# Substitutions in a minibinder directed at human C11orf68

The target is human UPF0696 protein C11orf68.

Target sequence: EDGFTAEHLAAEAMAADMDPWLVFDARTTPATELDAWLAKYPPSQVTRYGDPGSPNSEPVGWIAVYGQGYSPNSGDVQGLQAAWEALQTSGRPITPGTLRQLAITHHVLSGKWLMHLAPGFKLDHAWAGIARAVVEGQLQVAKVSPRAKEGGRQVICVYTDDFTDRLGVLEADSAIRAAGIKCLLTYKPDVYTYLGIYRANRWHLCPTLYESRFQLGGSARGSRVLDRANNVELT

Starting minibinder: SETIEVTVTEETSPEEVAEEIVKALEEGAEKVRLTAYGREAIERAFEAILIVAYRLGYRITITIEKRTEDGKTKTIYTISLE

A model of the two together, with the target as the first chain:
Amino acid sequence: EDGFTAEHLAAEAMAADMDPWLVFDARTTPATELDAWLAKYPPSQVTRYGDPGSPNSEPVGWIAVYGQGYSPNSGDVQGLQAAWEALQTSGRPITPGTLRQLAITHHVLSGKWLMHLAPGFKLDHAWAGIARAVVEGQLQVAKVSPRAKEGGRQVICVYTDDFTDRLGVLEADSAIRAAGIKCLLTYKPDVYTYLGIYRANRWHLCPTLYESRFQLGGSARGSRVLDRANNVELT
Amino acid sequence: SETIEVTVTEETSPEEVAEEIVKALEEGAEKVRLTAYGREAIERAFEAILIVAYRLGYRITITIEKRTEDGKTKTIYTISLE
Repeated sequence: EDGFTAEHLAAEAMAADMDPWLVFDARTTPATELDAWLAKYPPSQVTRYGDPGSPNSEPVGWIAVYGQGYSPNSGDVQGLQAAWEALQTSGRPITPGTLRQLAITHHVLSGKWLMHLAPGFKLDHAWAGIARAVVEGQLQVAKVSPRAKEGGRQVICVYTDDFTDRLGVLEADSAIRAAGIKCLLTYKPDVYTYLGIYRANRWHLCPTLYESRFQLGGSARGSRVLDRANNVELT
Repeated sequence: SETIEVTVTEETSPEEVAEEIVKALEEGAEKVRLTAYGREAIERAFEAILIVAYRLGYRITITIEKRTEDGKTKTIYTISLE
């Protein structure tokens, strides 16, 4: 059950990662071209497999925007995975602290704020706001899933460099809210993704560290952030 | 109360469907109904339901129905919270 499910989910995630991505890369593309690119590839119309009538004729795994300061650094993912396998056979307990320490040791520190939106104007508008924030330097990297054949909600991922840097994670939340995003956000470290650990896992680990809820008249950031691990509100 | 309908195919991501189900239930949906036709789609629907069960951390009720329409059999999963 758990082994089969984890392998299946990992295989589907790898397929999206390995298919072509549509990328606006601010390091090599002038910012003045962003609006035309957004108009050409709205995420509600870019299809996963290149359906007739969509702007893409080939499969698209992700639509992404890289900021000027983006520096790809996945860390020591192979070492992380090897240490994870050794840990599972060692008999030592597997806890959230274990995952945090593995991530620190192997420098796999990135994480992401997630939002889920139905296809249509709200999704495309939210994506455009996030993409502009990335190109303008308030955020570093974001991606959005393409439209699935059966519909359903799509996901926008907004990356941060270090999930252990609470201030940096909260600053990204503020930048997302400044872009006009009012939906629920959840924050997940990439270490869980690289190890194939999803919400349903045999160790009962919770990959969601933070939840952010929009709040008028609240904190200066315009949101309430809950630390899921300690059940403590951060503002 | 609302029932959210989801169609599952052999190309469906169980994780994405599970995220959709969890969000719908958190937003007040009373039930989620999954429809699957064929062995691969049924397996993906079942994987999604298992993900939901682990993620919610409390008891859920799953009802399984088979219906035949136009000579084709499809499977409907109904998930509700208790």

Every structure here is a prediction, and every statement about binding is inferred from those predictions rather than measured.

1. The first round makes the substitutions p.Phe46Leu, p.Leu50Ile and p.Tyr54Lys in the binder's second helix. In silico, the variant fares as poorly as the starting design. Neither can be placed reliably on the target, so there are no contacts to interpret, and the starting sequence is retained.

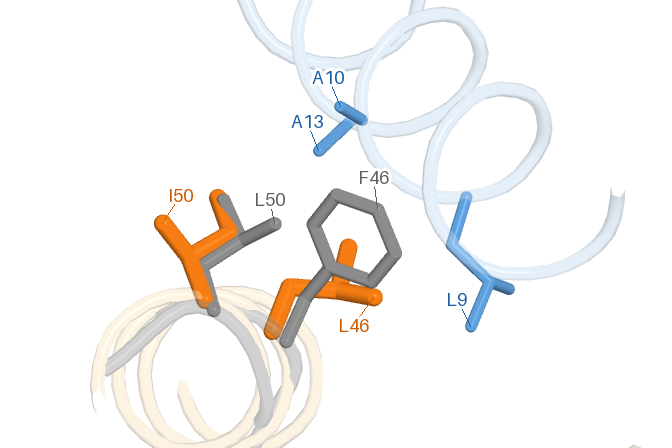
Binder p.Phe46Leu and p.Leu50Ile, with the old binder overlaid on the new pose, showing old side chains in gray, new ones in orange and target Leu9, Ala10 and Ala13 in blue. Only one of the repeated predictions is pictured each time, with dashes for its possible hydrogen bonds; only those that persist from model to model count as bonds in the text.

2. The starting design next receives p.Phe46Trp in helix 2, p.Arg59Ala in the following loop and p.Ile62Val in strand 3. The result outperforms it by a wide margin in silico, and all three substitutions are carried forward. A defined pose now emerges: binder Trp46 rests against target Arg166 and Leu234, while binder Ala59 grazes target Asn231. Binder Val62 lies against target Val232 and makes backbone hydrogen bonds with target Glu233 and Thr235, pairing strand with strand. The broad indole ring plausibly suits the leucine and the long arginine side chain, but this round cannot apportion credit.

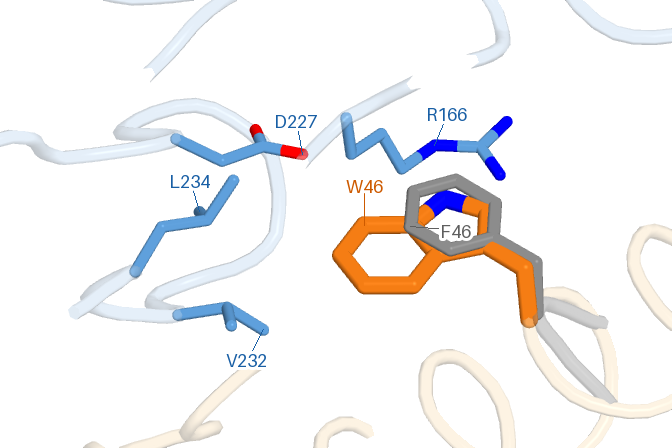
Binder p.Phe46Trp with target Arg166, Asp227, Val232 and Leu234, the old binder overlaid on the new pose.

3. With p.Trp46Asp in helix 2 and p.Lys66His in strand 3, the binder greatly underperforms the best design so far in silico. Previously, Trp46 covered target Arg166 and Leu234, and binder Lys66 formed a salt bridge with target Asp165 while leaning on target Leu167. Now no reliable pose is found. Aspartate lacks the ring's surface, and histidine is shorter than lysine and mostly uncharged, so either could be responsible. Both are discarded.

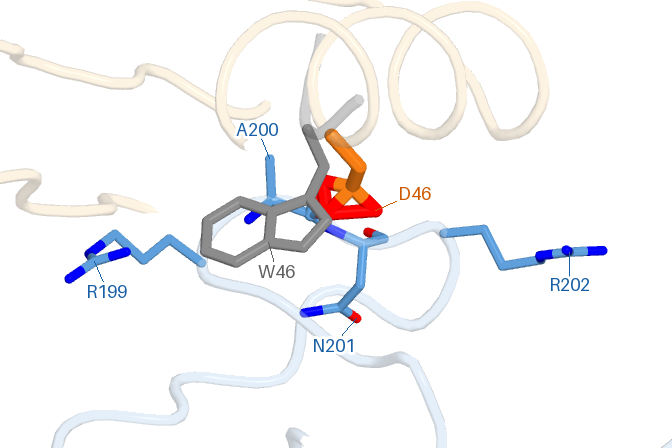
Binder p.Trp46Asp with target Arg199, Ala200, Asn201 and Arg202, the old binder overlaid on the new pose.

4. This round introduces p.Ile60Tyr and p.Thr63Tyr into strand 3. The variant underperforms severely in silico and is dropped. Binder Ile60 had made backbone hydrogen bonds with target Asn231 and Glu233 and packed against target Val232, whereas binder Thr63 only brushed target Thr235. With the tyrosines, the binder's placement becomes uncertain, perhaps because one or both bulky rings disturb the strand pairing.

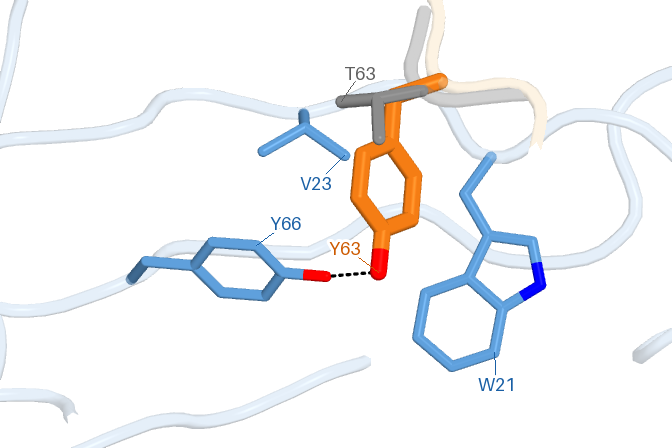
Binder p.Thr63Tyr with target Trp21, Val23 and Tyr66, the old binder overlaid on the new pose.

5. Helix substitutions p.Leu50Ile and p.Tyr54Lys are combined with p.Ala59Thr in the loop. Together they outperform the best design so far in silico and are kept. Binder Ile50 meets target Asn230 as leucine did, and neither residue at binder position 54 engages the target consistently. Binder Thr59 settles against target Asn231, which alanine scarcely reached. That fuller contact may explain the gain, although the substitutions are not separated here. Binder Glu43 and Ile60 meanwhile lose their packing with target Ile104 and Val232, respectively.

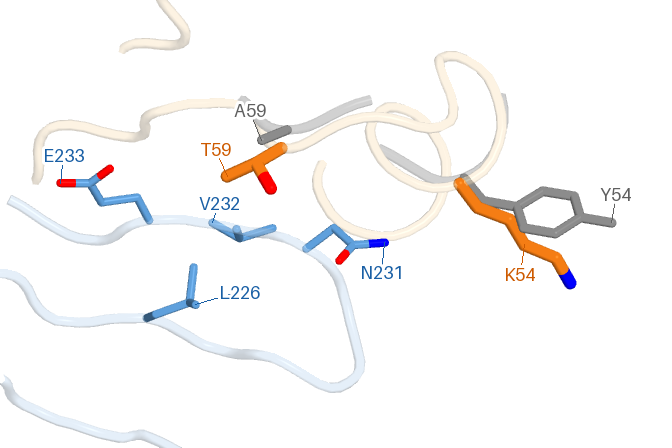
Binder p.Ala59Thr and p.Tyr54Lys with target Leu226, Asn231, Val232 and Glu233.

6. A variant bearing p.Ala53Ser and p.Lys54Arg in helix 2, plus p.Thr59Arg in the loop, underperforms in silico and is set aside. Where binder Ala53 skimmed the target, Ser53 hydrogen-bonds to the backbone of target Asn230, which binder Arg54 now just reaches. Binder Arg59 keeps threonine's packing with target Asn231, adds a hydrogen bond to it and contacts target Leu226, but brings positive charge near target Arg224 and Arg228. Binder Glu43 and Ile60 recover their packing, while binder Ile64 and Lys66 lose theirs with target Leu234 and Leu167. These losses, or the repulsion, may outweigh the new bonds.

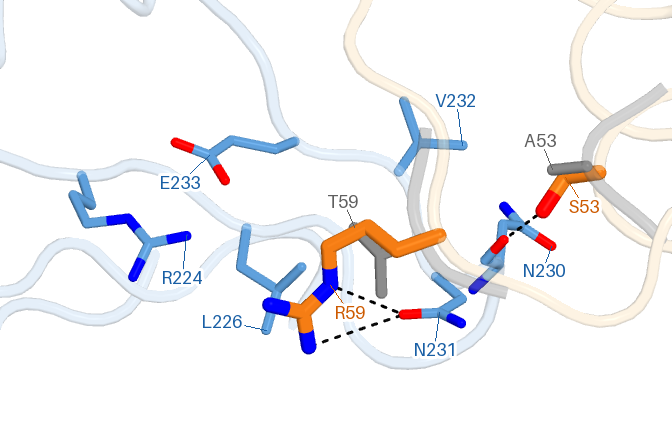
Binder p.Thr59Arg and p.Ala53Ser with target Arg224, Leu226, Asn230 and Asn231.

7. Here p.Thr59Arg accompanies p.Tyr37Glu in another loop and p.Ile76Thr in strand 4. Performance in silico is essentially unchanged, and the best design so far stands. Binder positions 37 and 76 have no persistent target contact before or after. Binder Arg59 again adds packing with target Leu226 and a hydrogen bond to target Asn231, while approaching target Arg224 and Arg228. Binder Glu43 and Ile60 regain their packing, and binder Glu82 forms a salt bridge with target Arg224 that may offset the repulsion.

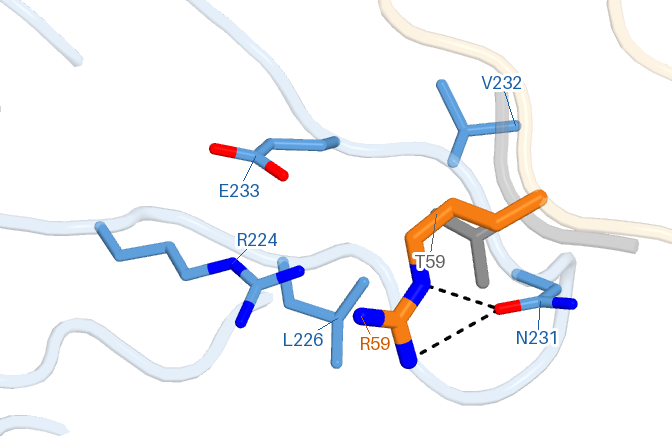
Binder p.Thr59Arg with target Arg224, Leu226, Asn231 and Glu233.

8. On its own, the loop reversion p.Thr59Ala underperforms the best design so far in silico, so threonine stays. Contact with target Asn231 dwindles to a light touch, and restored packing by binder Glu43 and Ile60 does not compensate. This isolates an advantage of threonine over alanine, probably because a methyl group is too short to sit well against the target's strand.

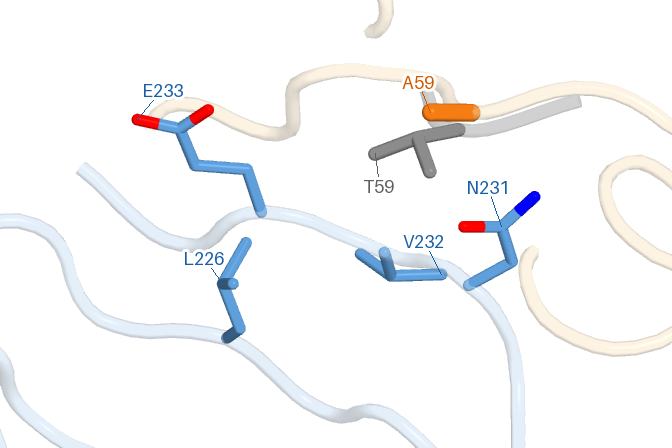
Binder p.Thr59Ala with target Leu226, Asn231, Val232 and Glu233.

9. Pairing p.Ile42Phe in helix 2 with p.Thr59Arg yields a design that underperforms heavily in silico, and neither is adopted. Binder Ile42 had grazed target Arg166, whereas Phe42 lies against target Leu167. Binder Arg59 reaches beyond target Asn231 to target Leu226 and Glu233, close to the positive target Arg224. Elsewhere, binder Arg39 leaves target Asp162 and Thr164 for target Asp165, Leu167 and Glu171, and binder Glu43 loses its salt bridge to target Arg100. Since Arg59 is tolerated in round 7, the likelier cause is the larger ring displacing the helix from its polar partners.

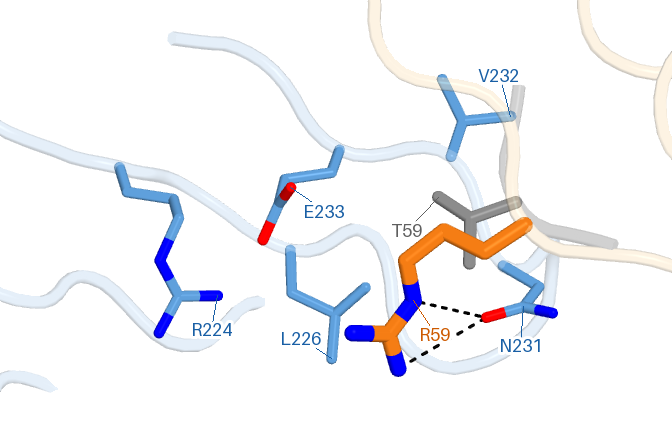
Binder p.Thr59Arg with target Arg224, Leu226, Asn231, Val232 and Glu233.

10. The adjacent loop substitutions p.Tyr58Arg and p.Thr59Lys come next. This variant slightly outperforms the best design so far in silico and replaces it. Binder position 58 remains in marginal contact with target Asn231. Binder Lys59 preserves the packing with that asparagine and extends to target Glu233, forming a salt bridge despite the nearby target Arg224. Binder Glu43 and Ile60 regain their packing, and binder Thr63 hydrogen-bonds to target Thr235. The small gain may reflect any of these additions, tempered by repulsion.

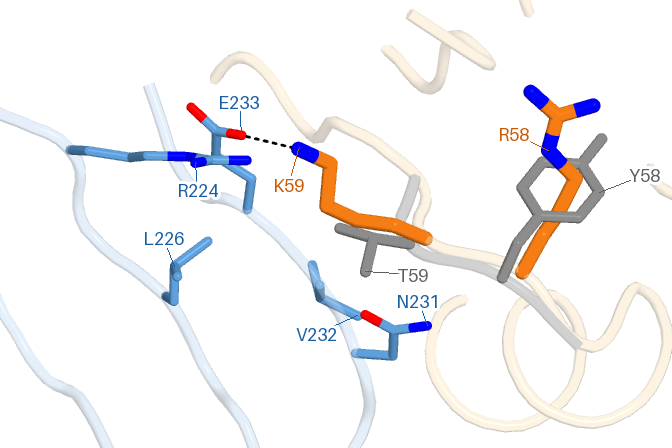
Binder p.Thr59Lys and p.Tyr58Arg with target Arg224, Leu226, Asn231 and Glu233.

11. When the loop takes p.Arg58Tyr and p.Lys59Arg and strand 3 takes p.Thr63Ser, the design underperforms in silico and is not retained. Binder Tyr58, like arginine, merely brushes target Asn231. Binder Arg59 exchanges lysine's salt bridge for a hydrogen bond to target Asn231 and packing with target Leu226, and approaches target Arg228 as well as Arg224. Binder Ser63 fails to keep the hydrogen bond to target Thr235, possibly because the branched threonine holds its hydroxyl in place better on a strand. Binder Glu43 also parts from target Ile104, so no single cause can be assigned.

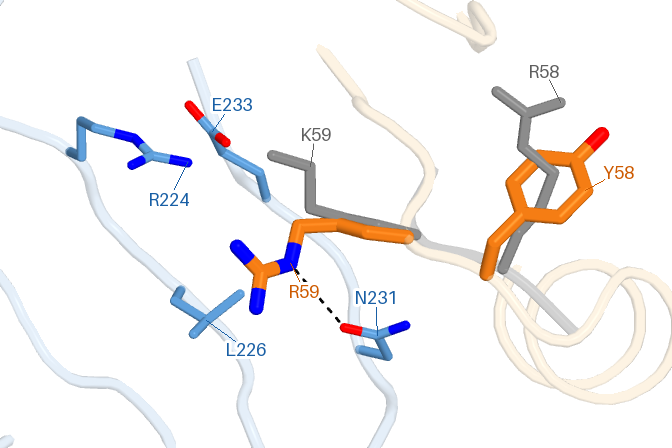
Binder p.Lys59Arg and p.Arg58Tyr with target Arg224, Leu226, Asn231 and Glu233.

12. At the junction of the loop and strand 3, this round makes p.Lys59His and p.Ile60Tyr. In silico the pair underperforms by a large margin and is rejected. Binder His59 hydrogen-bonds to target Asn231 and Glu233 in place of the salt bridge. Binder Tyr60 keeps the backbone bond to target Glu233, but loses isoleucine's backbone bond to target Asn231 and its packing with target Val232. Binder Glu43 again loses target Ile104. Taken with round 4, this suggests that tyrosine fits position 60 poorly, although it is never tested alone.

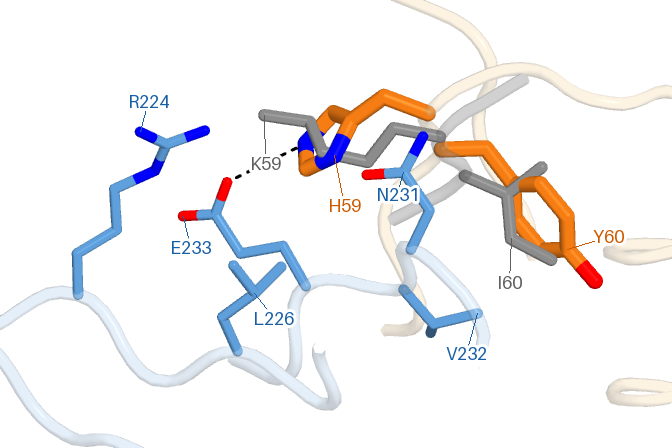
Binder p.Lys59His and p.Ile60Tyr with target Arg224, Asn231, Val232 and Glu233.

13. The single substitution p.Trp46Phe restores the original residue in helix 2. It greatly underperforms the best design so far in silico, and tryptophan remains. Binder Phe46 still meets target Arg166 and Leu234, but binder Glu43 loses packing with target Ile104 and Thr164, as does binder Ile60 with target Val232. An aromatic ring alone is therefore insufficient in these predictions. The larger indole may fill the site more completely and help seat the neighbouring contacts.

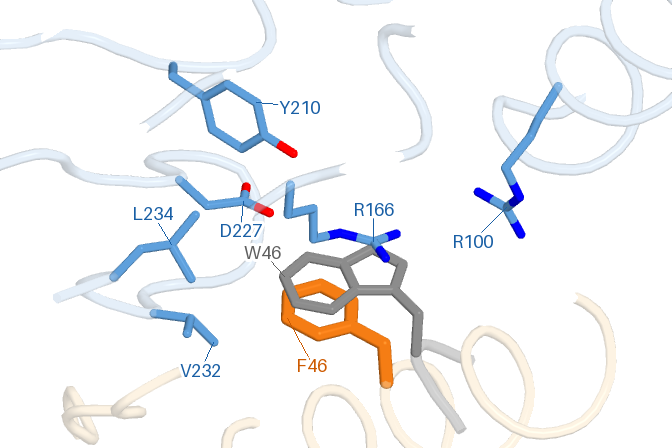
Binder p.Trp46Phe with target Arg100, Arg166, Tyr210, Asp227, Val232 and Leu234.

14. Combining p.Lys54Tyr in helix 2 with p.Arg58Tyr and p.Lys59Arg in the loop roughly matches the best design so far in silico, without displacing it. Binder position 54 still lacks a lasting contact, and position 58 still only skims target Asn231. Binder Arg59 gives up the salt bridge with target Glu233, but gains packing with target Leu226 and a hydrogen bond to target Asn231, while staying near target Arg224. Lysine's salt bridge thus appears replaceable.

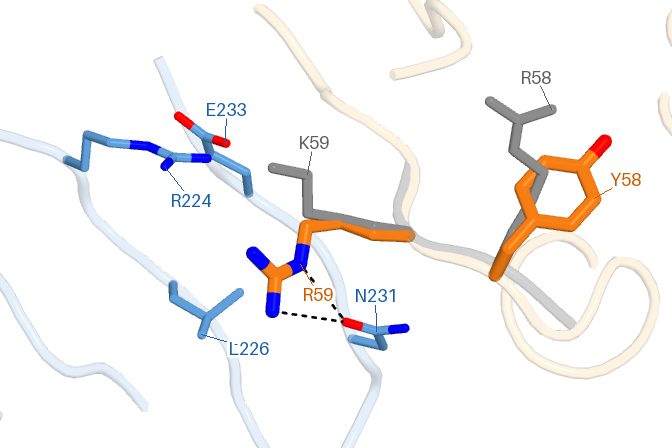
Binder p.Lys59Arg and p.Arg58Tyr with target Arg224, Leu226, Asn231 and Glu233.

The best design overall is that of round 10, which far outperforms the start in silico and has a confidently predicted interface. It carries p.Phe46Trp, p.Leu50Ile, p.Tyr54Lys, p.Tyr58Arg, p.Arg59Lys and p.Ile62Val.

Final sequence: SETIEVTVTEETSPEEVAEEIVKALEEGAEKVRLTAYGREAIERAWEAIIIVAKRLGRKITVTIEKRTEDGKTKTIYTISLE

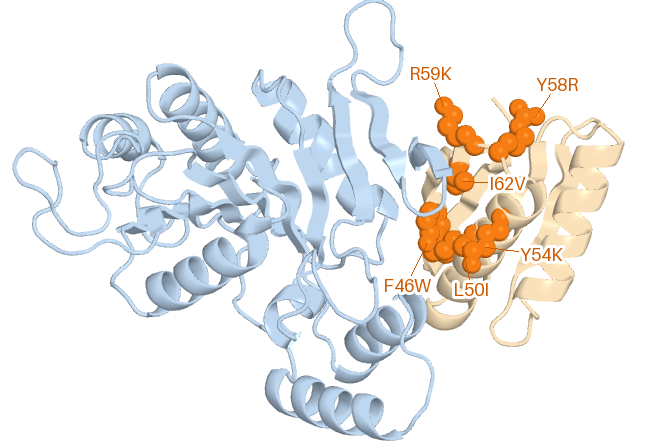
The whole final complex, with the target in pale blue, the binder in pale orange and side chains that differ from the start as orange spheres.

The predictions favor a binder that presents a strand and a helix together. On the strand, binder Ile60, Val62 and Ile64 pair through their backbones with target Asn231, Glu233 and Thr235, while their aliphatic side chains cover target Val232, Arg166 and Leu167. Binder Thr63 offers a hydroxyl to target Thr235, and binder Lys66 a positive charge to target Asp165.

On the helix, the clearest preference is for tryptophan at position 46, against target Arg166 and Leu234. The modelled interface also pairs binder Arg39 with target Asp162, binder Glu43 with target Arg100 and Arg166, and binder Tyr77 of strand 4 with target Arg166, though these positions are never varied. Leucine or isoleucine at binder position 50 reaches target Asn230. Loop position 59 favors a side chain long enough to rest on target Asn231: threonine, lysine or, in some backgrounds, arginine.

The predictions disfavor phenylalanine at binder position 46 and alanine at 59. Less certainly, because the evidence comes from combined substitutions, they also argue against aromatic bulk at binder positions 42, 60 and 63, and against aspartate at 46 together with histidine at 66.